Designing a Minibinder for a Mycobacterial DUF4242 Protein

A leucine on a strand of the target sits in the middle of this binding site, with its backbone neighbors available for strand pairing and a hydrophobic patch alongside. The target is a DUF4242 domain-containing protein from Mycobacteriaceae, and the binder has 71 residues. All structures and outcomes here are computational predictions, judged at the interface rather than measured.

Target sequence: MSMRTQHVPCFLVEWYRPEFGPEPRERSAAALSACAESMTANGCPVELVTMLAVPSDESLFAVFTAGSADLVAKTCDQAGMPAQRLTAADITLSRSKG

Starting binder: NNSKFVRVIFLPPKGGRESIEEDLETAKEMLKQLEKEVKSADEEDADKIKIIMKVLKIVMKRLEKRLKRLQ

The two are predicted to dock like this:
């Protein structure tokens, strides 16, 4: 009962990329993560939570936590990966202290 | 902590309608495994697993819609 519930806005980003392989996907993850770290260092917290490659649709998905969709879009732009679709996902993140 | 919380999930490369069905089955299997993991995970890991599970559900809904459009 003592868990502290924190509502953390999450955003789903989608790209259509025909060149899917382990190396391009890893470079994309690194670029997005580095730009999220840069945004956070500049006082605009952005975190890359996960990436999901769905080759059947030649789609790459990423989930970010951030204060707004605009911050996520800016992060993706700075990484050279302008978001092709950006959807707000209502996700509640539970956080507790040990 | 300097632990990395980012999980990168890649489904195997395939194409076409049959590949959407295979990606859906793989995603369902991953979701069931995460449901087991979240029950026994530390609080920090459980938070990340819950986010991944919700994203998988969103992606699965979209794949189901795309599959119906191909009919």
């Amino acid at each position: 009962m003592s868990m502290r519930t924190q509502h953390v806005p999450c955003f789903l980003v989608e790209w259509y990329r025909p060149e899917f392989g382990p190396e391009p996907r890893e470079r994309s993850a690194a670029a997005l993560s580095a730009c999220a770290e840069s945004m956070t260092a500049n006082g605009c917290p952005v975190e890359l939570v996960t990436m999901l490659a769905v080759p059947s649709d030649e789609s790459l998905f990423a989930v970010f936590t951030a204060g707004s969709a605009d911050l996520v879009a800016k992060t993706c732009d700075q990484a050279g990966m302008p978001a092709q679709r950006l959807t707000a996902a209502d996700i509640t993140l539970s956080r507790s202290k040990g | 902590n300097n632990s990395k919380f980012v999980r990168v999930i890649f489904l195997p490369p395939k194409g076409g309608r049959e590949s959407i069905e295979e990606d859906l089955e793989t995603a369902k299997e991953m979701l069931k495994q995460l449901e087991k993991e979240v029950k026994s995970a530390d609080e920090e890991d459980a938070d990340k697993i819950k986010i991944i599970m919700k994203v998988l559900k969103i992606v699965m809904k979209r794949l189901e819609k795309r599959l119906k459009r191909l009919q």

The binder's strand pairs with the target's V49, M51 and A53, while its second helix covers that leucine, L52, and nearby V54, F61 and V63. Its first helix reaches the target's S56. Mutations always refer to the binder, and each variant is made from and compared with the current lead, initially the starting design.

K14I, V55F and L63H together leave computed binding about the same. On the second helix, F55 keeps the valine's contact with target V63 and reaches C10 and L12, while H63 adds a hydrogen bond to S56. Loop position 14 stays peripheral. The extra contacts bring no net gain, and the mutations are dropped.

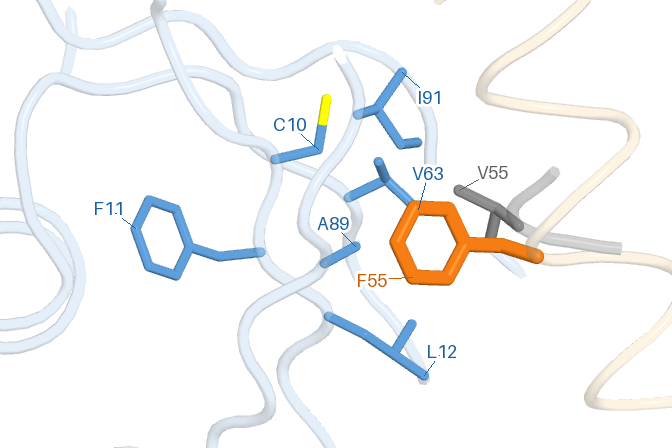
V55F near target C10, L12 and V63, with the old side chain gray, the new one orange and target residues blue. Here and below, any dashes link polar atoms that lie close in one sampled model; the discussion ignores those that don't recur across predictions.

L11Y, E43T and R62K also make little predicted difference. K62 preserves the salt bridge to target E14 and touches F61. Y11 trades the leucine's V54 packing and A53 backbone bond for contact with P55, and position 43 is marginal throughout.

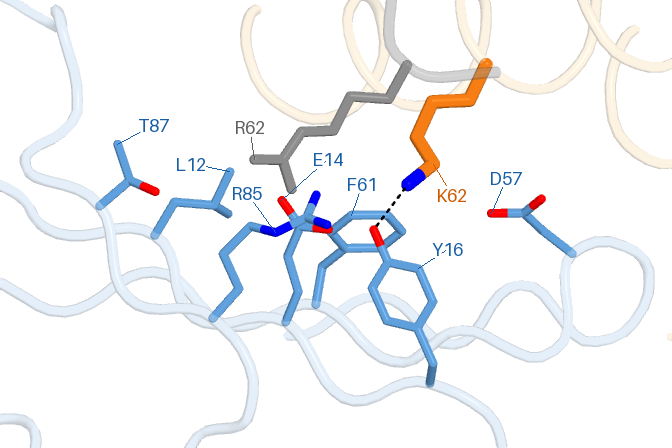
R62K near target E14, F61 and R85.

K14L with D23W is expected to hurt, and the complex cannot be placed reliably. Binder D23 had hydrogen-bonded to the backbone and side chain of target S56, which a bulky tryptophan is ill suited to do. Since position 14 accepted isoleucine, D23W is the likelier cause.

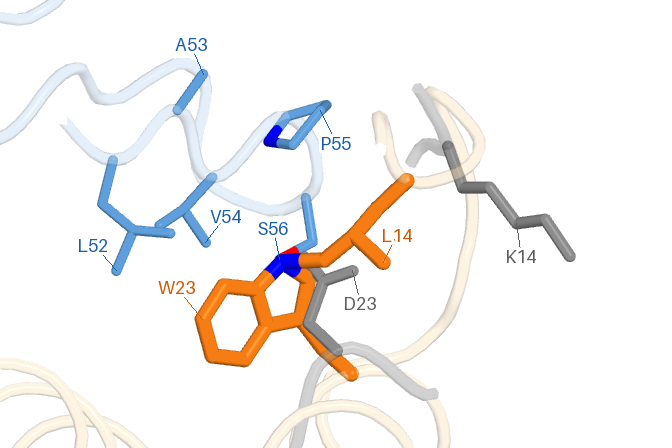
D23W and K14L laid onto the earlier pose, near target V54, P55 and S56.

R7V with R62T is predicted to diminish binding, again leaving the pose uncertain. Binder R7 had paired with the target strand through backbone bonds, which valine could in principle keep. Threonine cannot replace R62's salt bridge to target E14, so that loss is a plausible explanation.

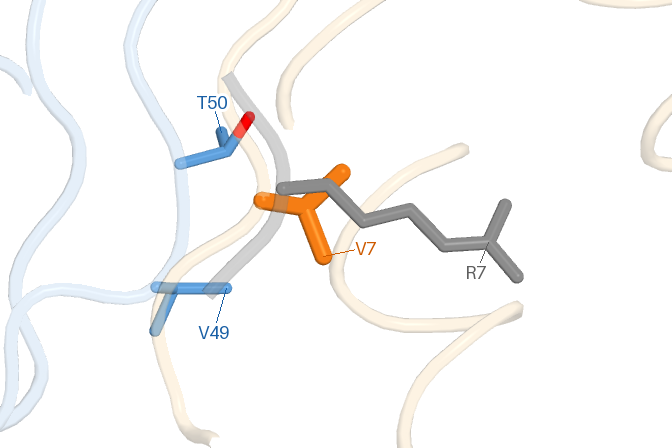
R7V beside target V49 and T50.

With R7D, E43V and K54H, computed binding holds steady. D7 keeps backbone bonds to target T50 and M51, though not V49, and H54 rests on I91 as lysine did. Tolerating a charge reversal suggests that position 7 works mainly through its backbone.

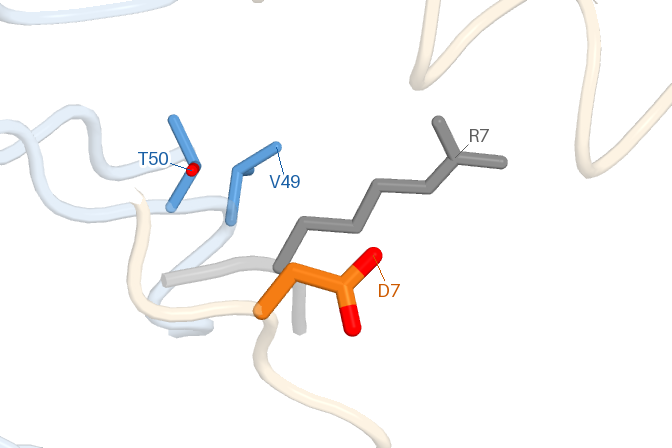
R7D beside target V49 and T50.

D47T, K50Q and R66E send computed binding down, with no dependable pose. In the current lead, binder D47 lies against target L93, K50 grazes S94, and R66 forms a salt bridge with D57. Glutamate at 66 would face a like charge, and that repulsion may be responsible.

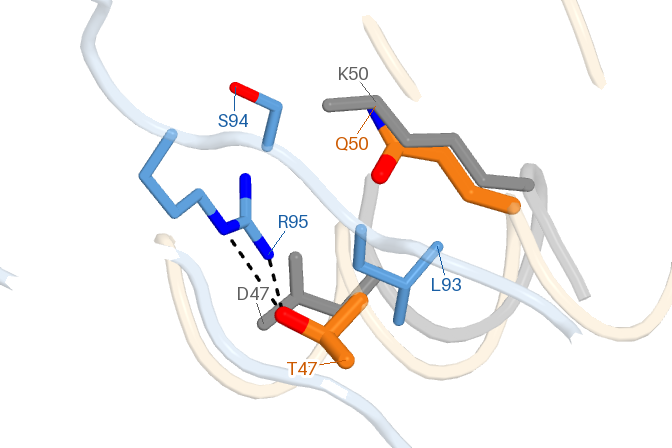
D47T and K50Q near target L93, S94 and R95.

L11E, K14R and I20V have no clear effect on predicted binding. Charged E11 gives up the leucine's hold on target A53 and V54, R14 makes no lasting contact, and binder I9 loses its backbone pairing. New contacts, including V20 against target S56 and F10 against P55, may compensate.

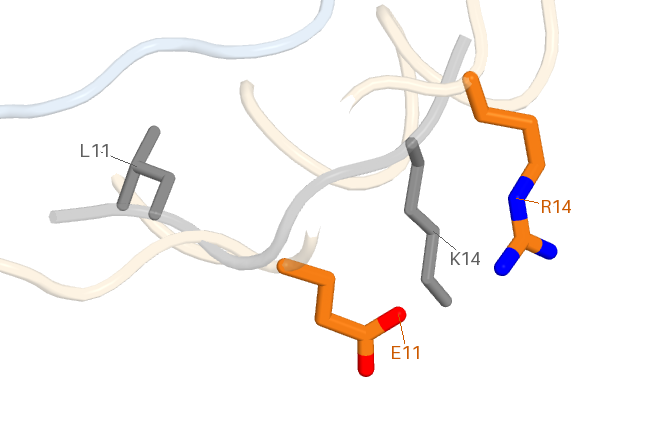
L11E and K14R, with the old binder laid onto the new pose and no target residue close enough to draw.

E43N with K48F is expected neither to help nor to hurt. N43 stays off the target, while F48 exchanges a salt bridge with target E47 for packing on R95, apparently an even trade. The starting design remains the current lead.

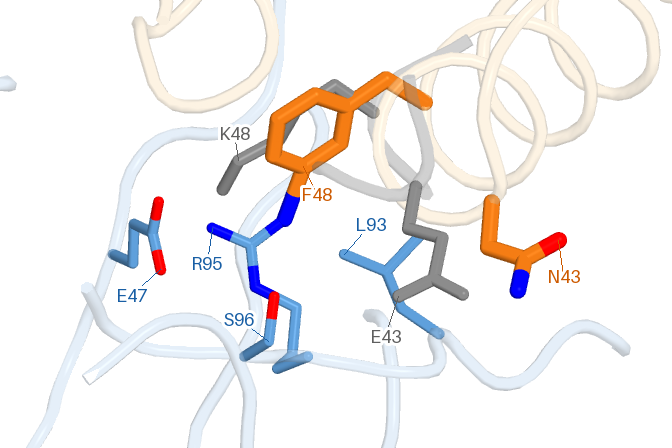
K48F and E43N near target E47, R95 and S96.

I9L with F10Y is predicted to boost binding, and this variant becomes the current lead. The contacts do not explain why. In this model, L9 lacks the isoleucine's steady contacts with target M51, L52 and A53, and Y10 keeps the phenylalanine's packing on R25 but not on A53. Neither strand mutation can be credited alone.

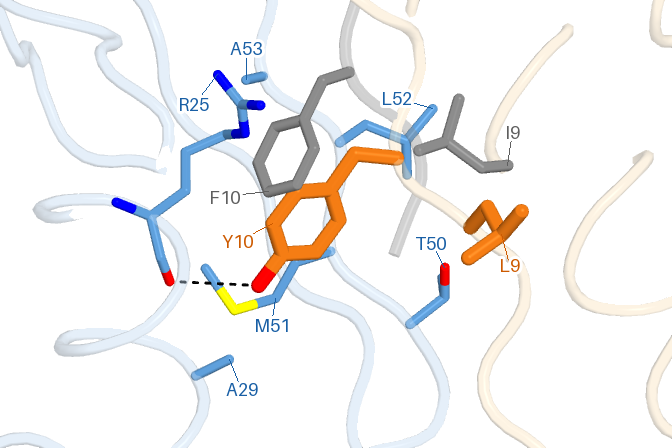
I9L and F10Y near target R25, M51, L52 and A53.

Computed binding goes down with V8H and S19L, and the pose becomes unreliable. Binder V8 had no steady target contact, and S19 only brushed target S56. Replacing a strand-favoring valine might unsettle the binder itself, but that is conjecture.

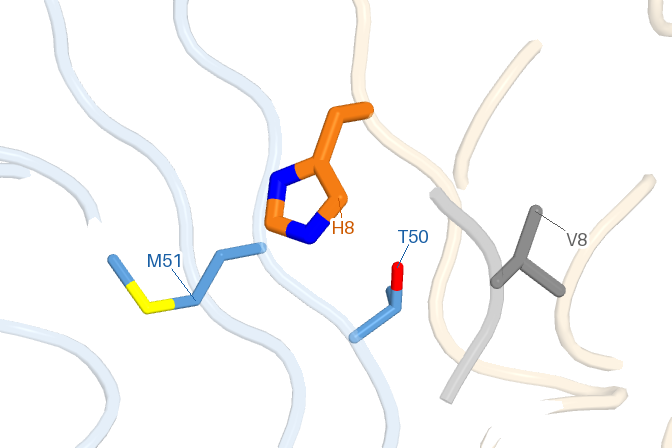
V8H laid onto the earlier pose, near target T50 and M51.

V6L, S19T and I20P are expected to help, and all are carried forward. Just before the strand, V6 had grazed target V49, whereas the longer leucine packs on L48 and T50. P20 settles against S56 at the start of the first helix, where proline is often well tolerated, and T19 stays marginal. Binder P12 also gains contact with target P55. Closer packing at both ends of the strand may account for the gain.

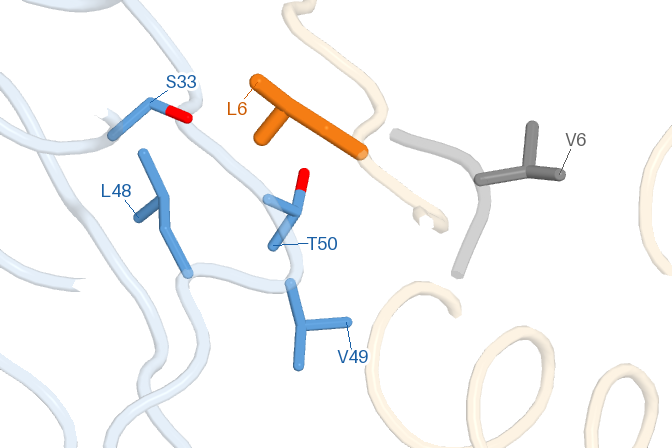
V6L near target L48, V49 and T50.

L9I with Y10L is predicted to diminish binding. In the current lead's model, L9 now pairs with target M51 and A53 and packs on L52, but isoleucine keeps only the M51 pairing. L10 scarcely reaches R25 and loses the tyrosine's contact with P55. Since the starting design paired well with I9, losing the broad aromatic ring may matter more.

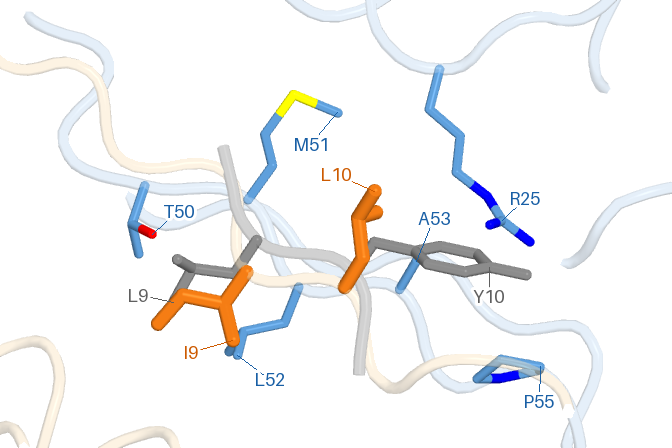
L9I and Y10L near target R25, L52, A53 and P55.

With P12G, K50Q and V55L, computed binding goes up, giving a new current lead. V55 had packed only on target V63, while leucine also reaches L52 and F61. G12 and Q50 both lose packing, on P55 and L93 respectively, so better filling of the central patch is the most appealing explanation. The earlier phenylalanine at 55 reached toward C10 and L12 instead, suggesting that shape matters as well as size.

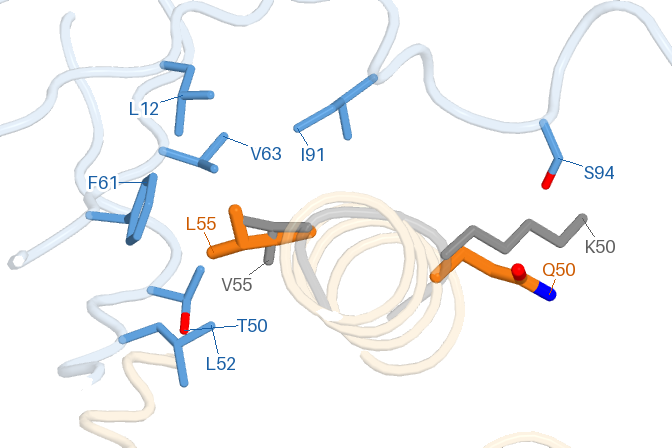
V55L and K50Q near target L52, F61, V63 and S94.

R7K with R66V leaves predicted binding essentially unchanged and is not kept. K7 maintains the strand pairing, while V66 loses the arginine's bonds to target S56 and D57. That salt bridge thus seems dispensable, and the earlier R66E may have done harm by adding repulsion.

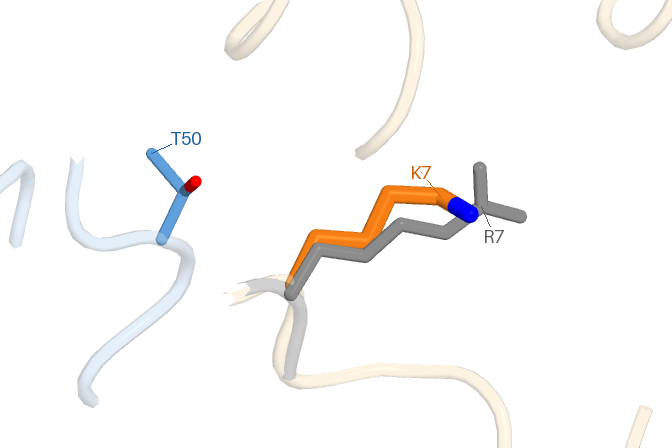
R7K beside target T50.

S3R with L11F is expected to hurt. Position 3 stays off the target, and F11 retains the leucine's contacts with target L52, A53 and V54. However, binder Y10 and D23 both lose their packing on P55. The ring may nudge these neighbors, although tyrosine at 11 was tolerated in an earlier background.

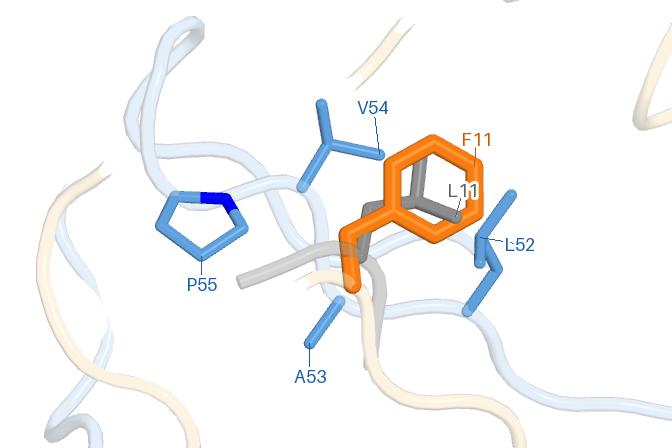
L11F near target L52, A53, V54 and P55.

R7H, L9R and D23L lower computed binding. H7 loses its backbone bonds to the target strand, and R9 keeps its pairing but no longer packs on L52. L23 touches V54 but gives up the aspartate's hydrogen bonds to S56. Any of these losses could contribute, and the last echoes D23W.

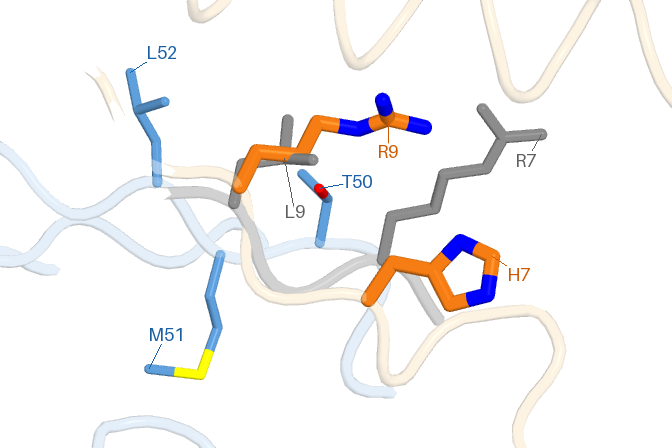
L9R and R7H near target T50, M51 and L52.

E18K with E22S is predicted to boost binding, and both mutations join the current lead. Loop residue 18 packs on target P55 before and after, and helix residue 22 makes no steady contact, so the contacts offer no explanation. Removing negative charge in the neighborhood of target D57 might help.

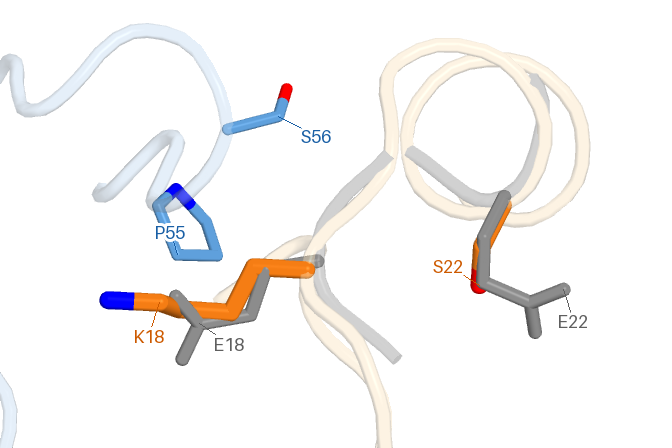
E18K and E22S near target P55 and S56.

Computed binding rises with K4I, K18P and I52V, which are also retained. I4 surrenders the lysine's salt bridge to target E37, P18 keeps the contact with P55, and V52 still packs on T50. Binder L63 picks up contact with target V54. Proline may stiffen the loop, and the smaller valine may let the helix settle, but neither effect is isolated.

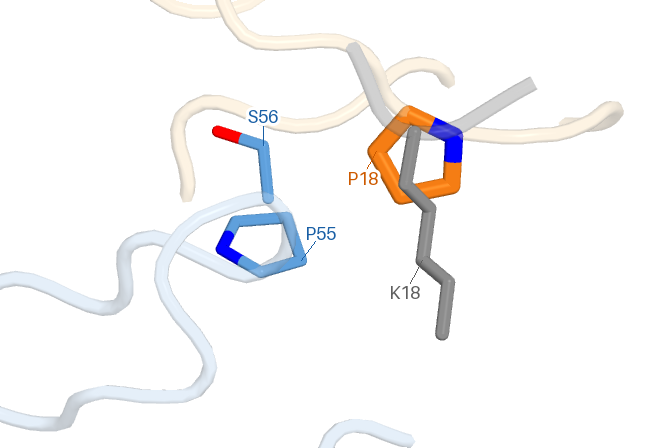
K18P near target P55 and S56.

E43Y with D47E makes no appreciable difference to predicted binding. Position 43 remains out of contact, position 47 loses its packing on target L93, and binder R66 gains packing on D57. Neither mutation is kept.

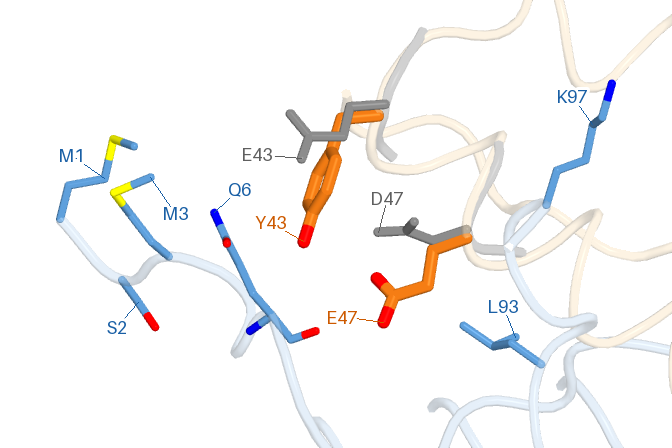
E43Y and D47E near target Q6, L93 and K97.

The best design overall is therefore the one that added K4I, K18P and I52V. Relative to the start, it carries K4I, V6L, I9L, F10Y, P12G, E18P, S19T, I20P, E22S, K50Q, I52V and V55L. Its predicted binding is far better, and its interface is modelled with confidence.

Final binder: NNSIFLRVLYLGPKGGRPTPESDLETAKEMLKQLEKEVKSADEEDADKIQIVMKLLKIVMKRLEKRLKRLQ

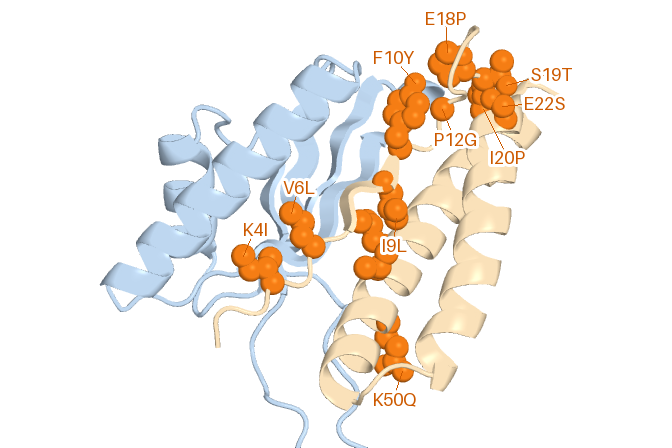
The whole final complex, with the target pale blue, the binder pale orange and side chains that differ from the start as orange spheres.

For this target, the predictions favor a binder strand whose backbone at positions 7, 9 and 11 pairs with target V49 through A53. They favor leucines at 6, 9 and 11 to cover L48, T50, L52 and V54, and an aromatic residue at 10 against F20, R25 and P55. On the second helix, aliphatic side chains at 51, 52, 55, 56, 59 and 63 cover the hydrophobic patch, with leucine at 55 bridging target L52, F61 and V63.

Around the rim, the predictions favor aspartate at binder position 23 for target S56, a positive side chain at 62 for E14, and compact prolines at 18 and 20 beside P55 and S56. Changes best avoided include hydrophobic replacements for D23, a charge at 9, a nonaromatic residue at 10 and an acid at 66, although each was tried only alongside other mutations.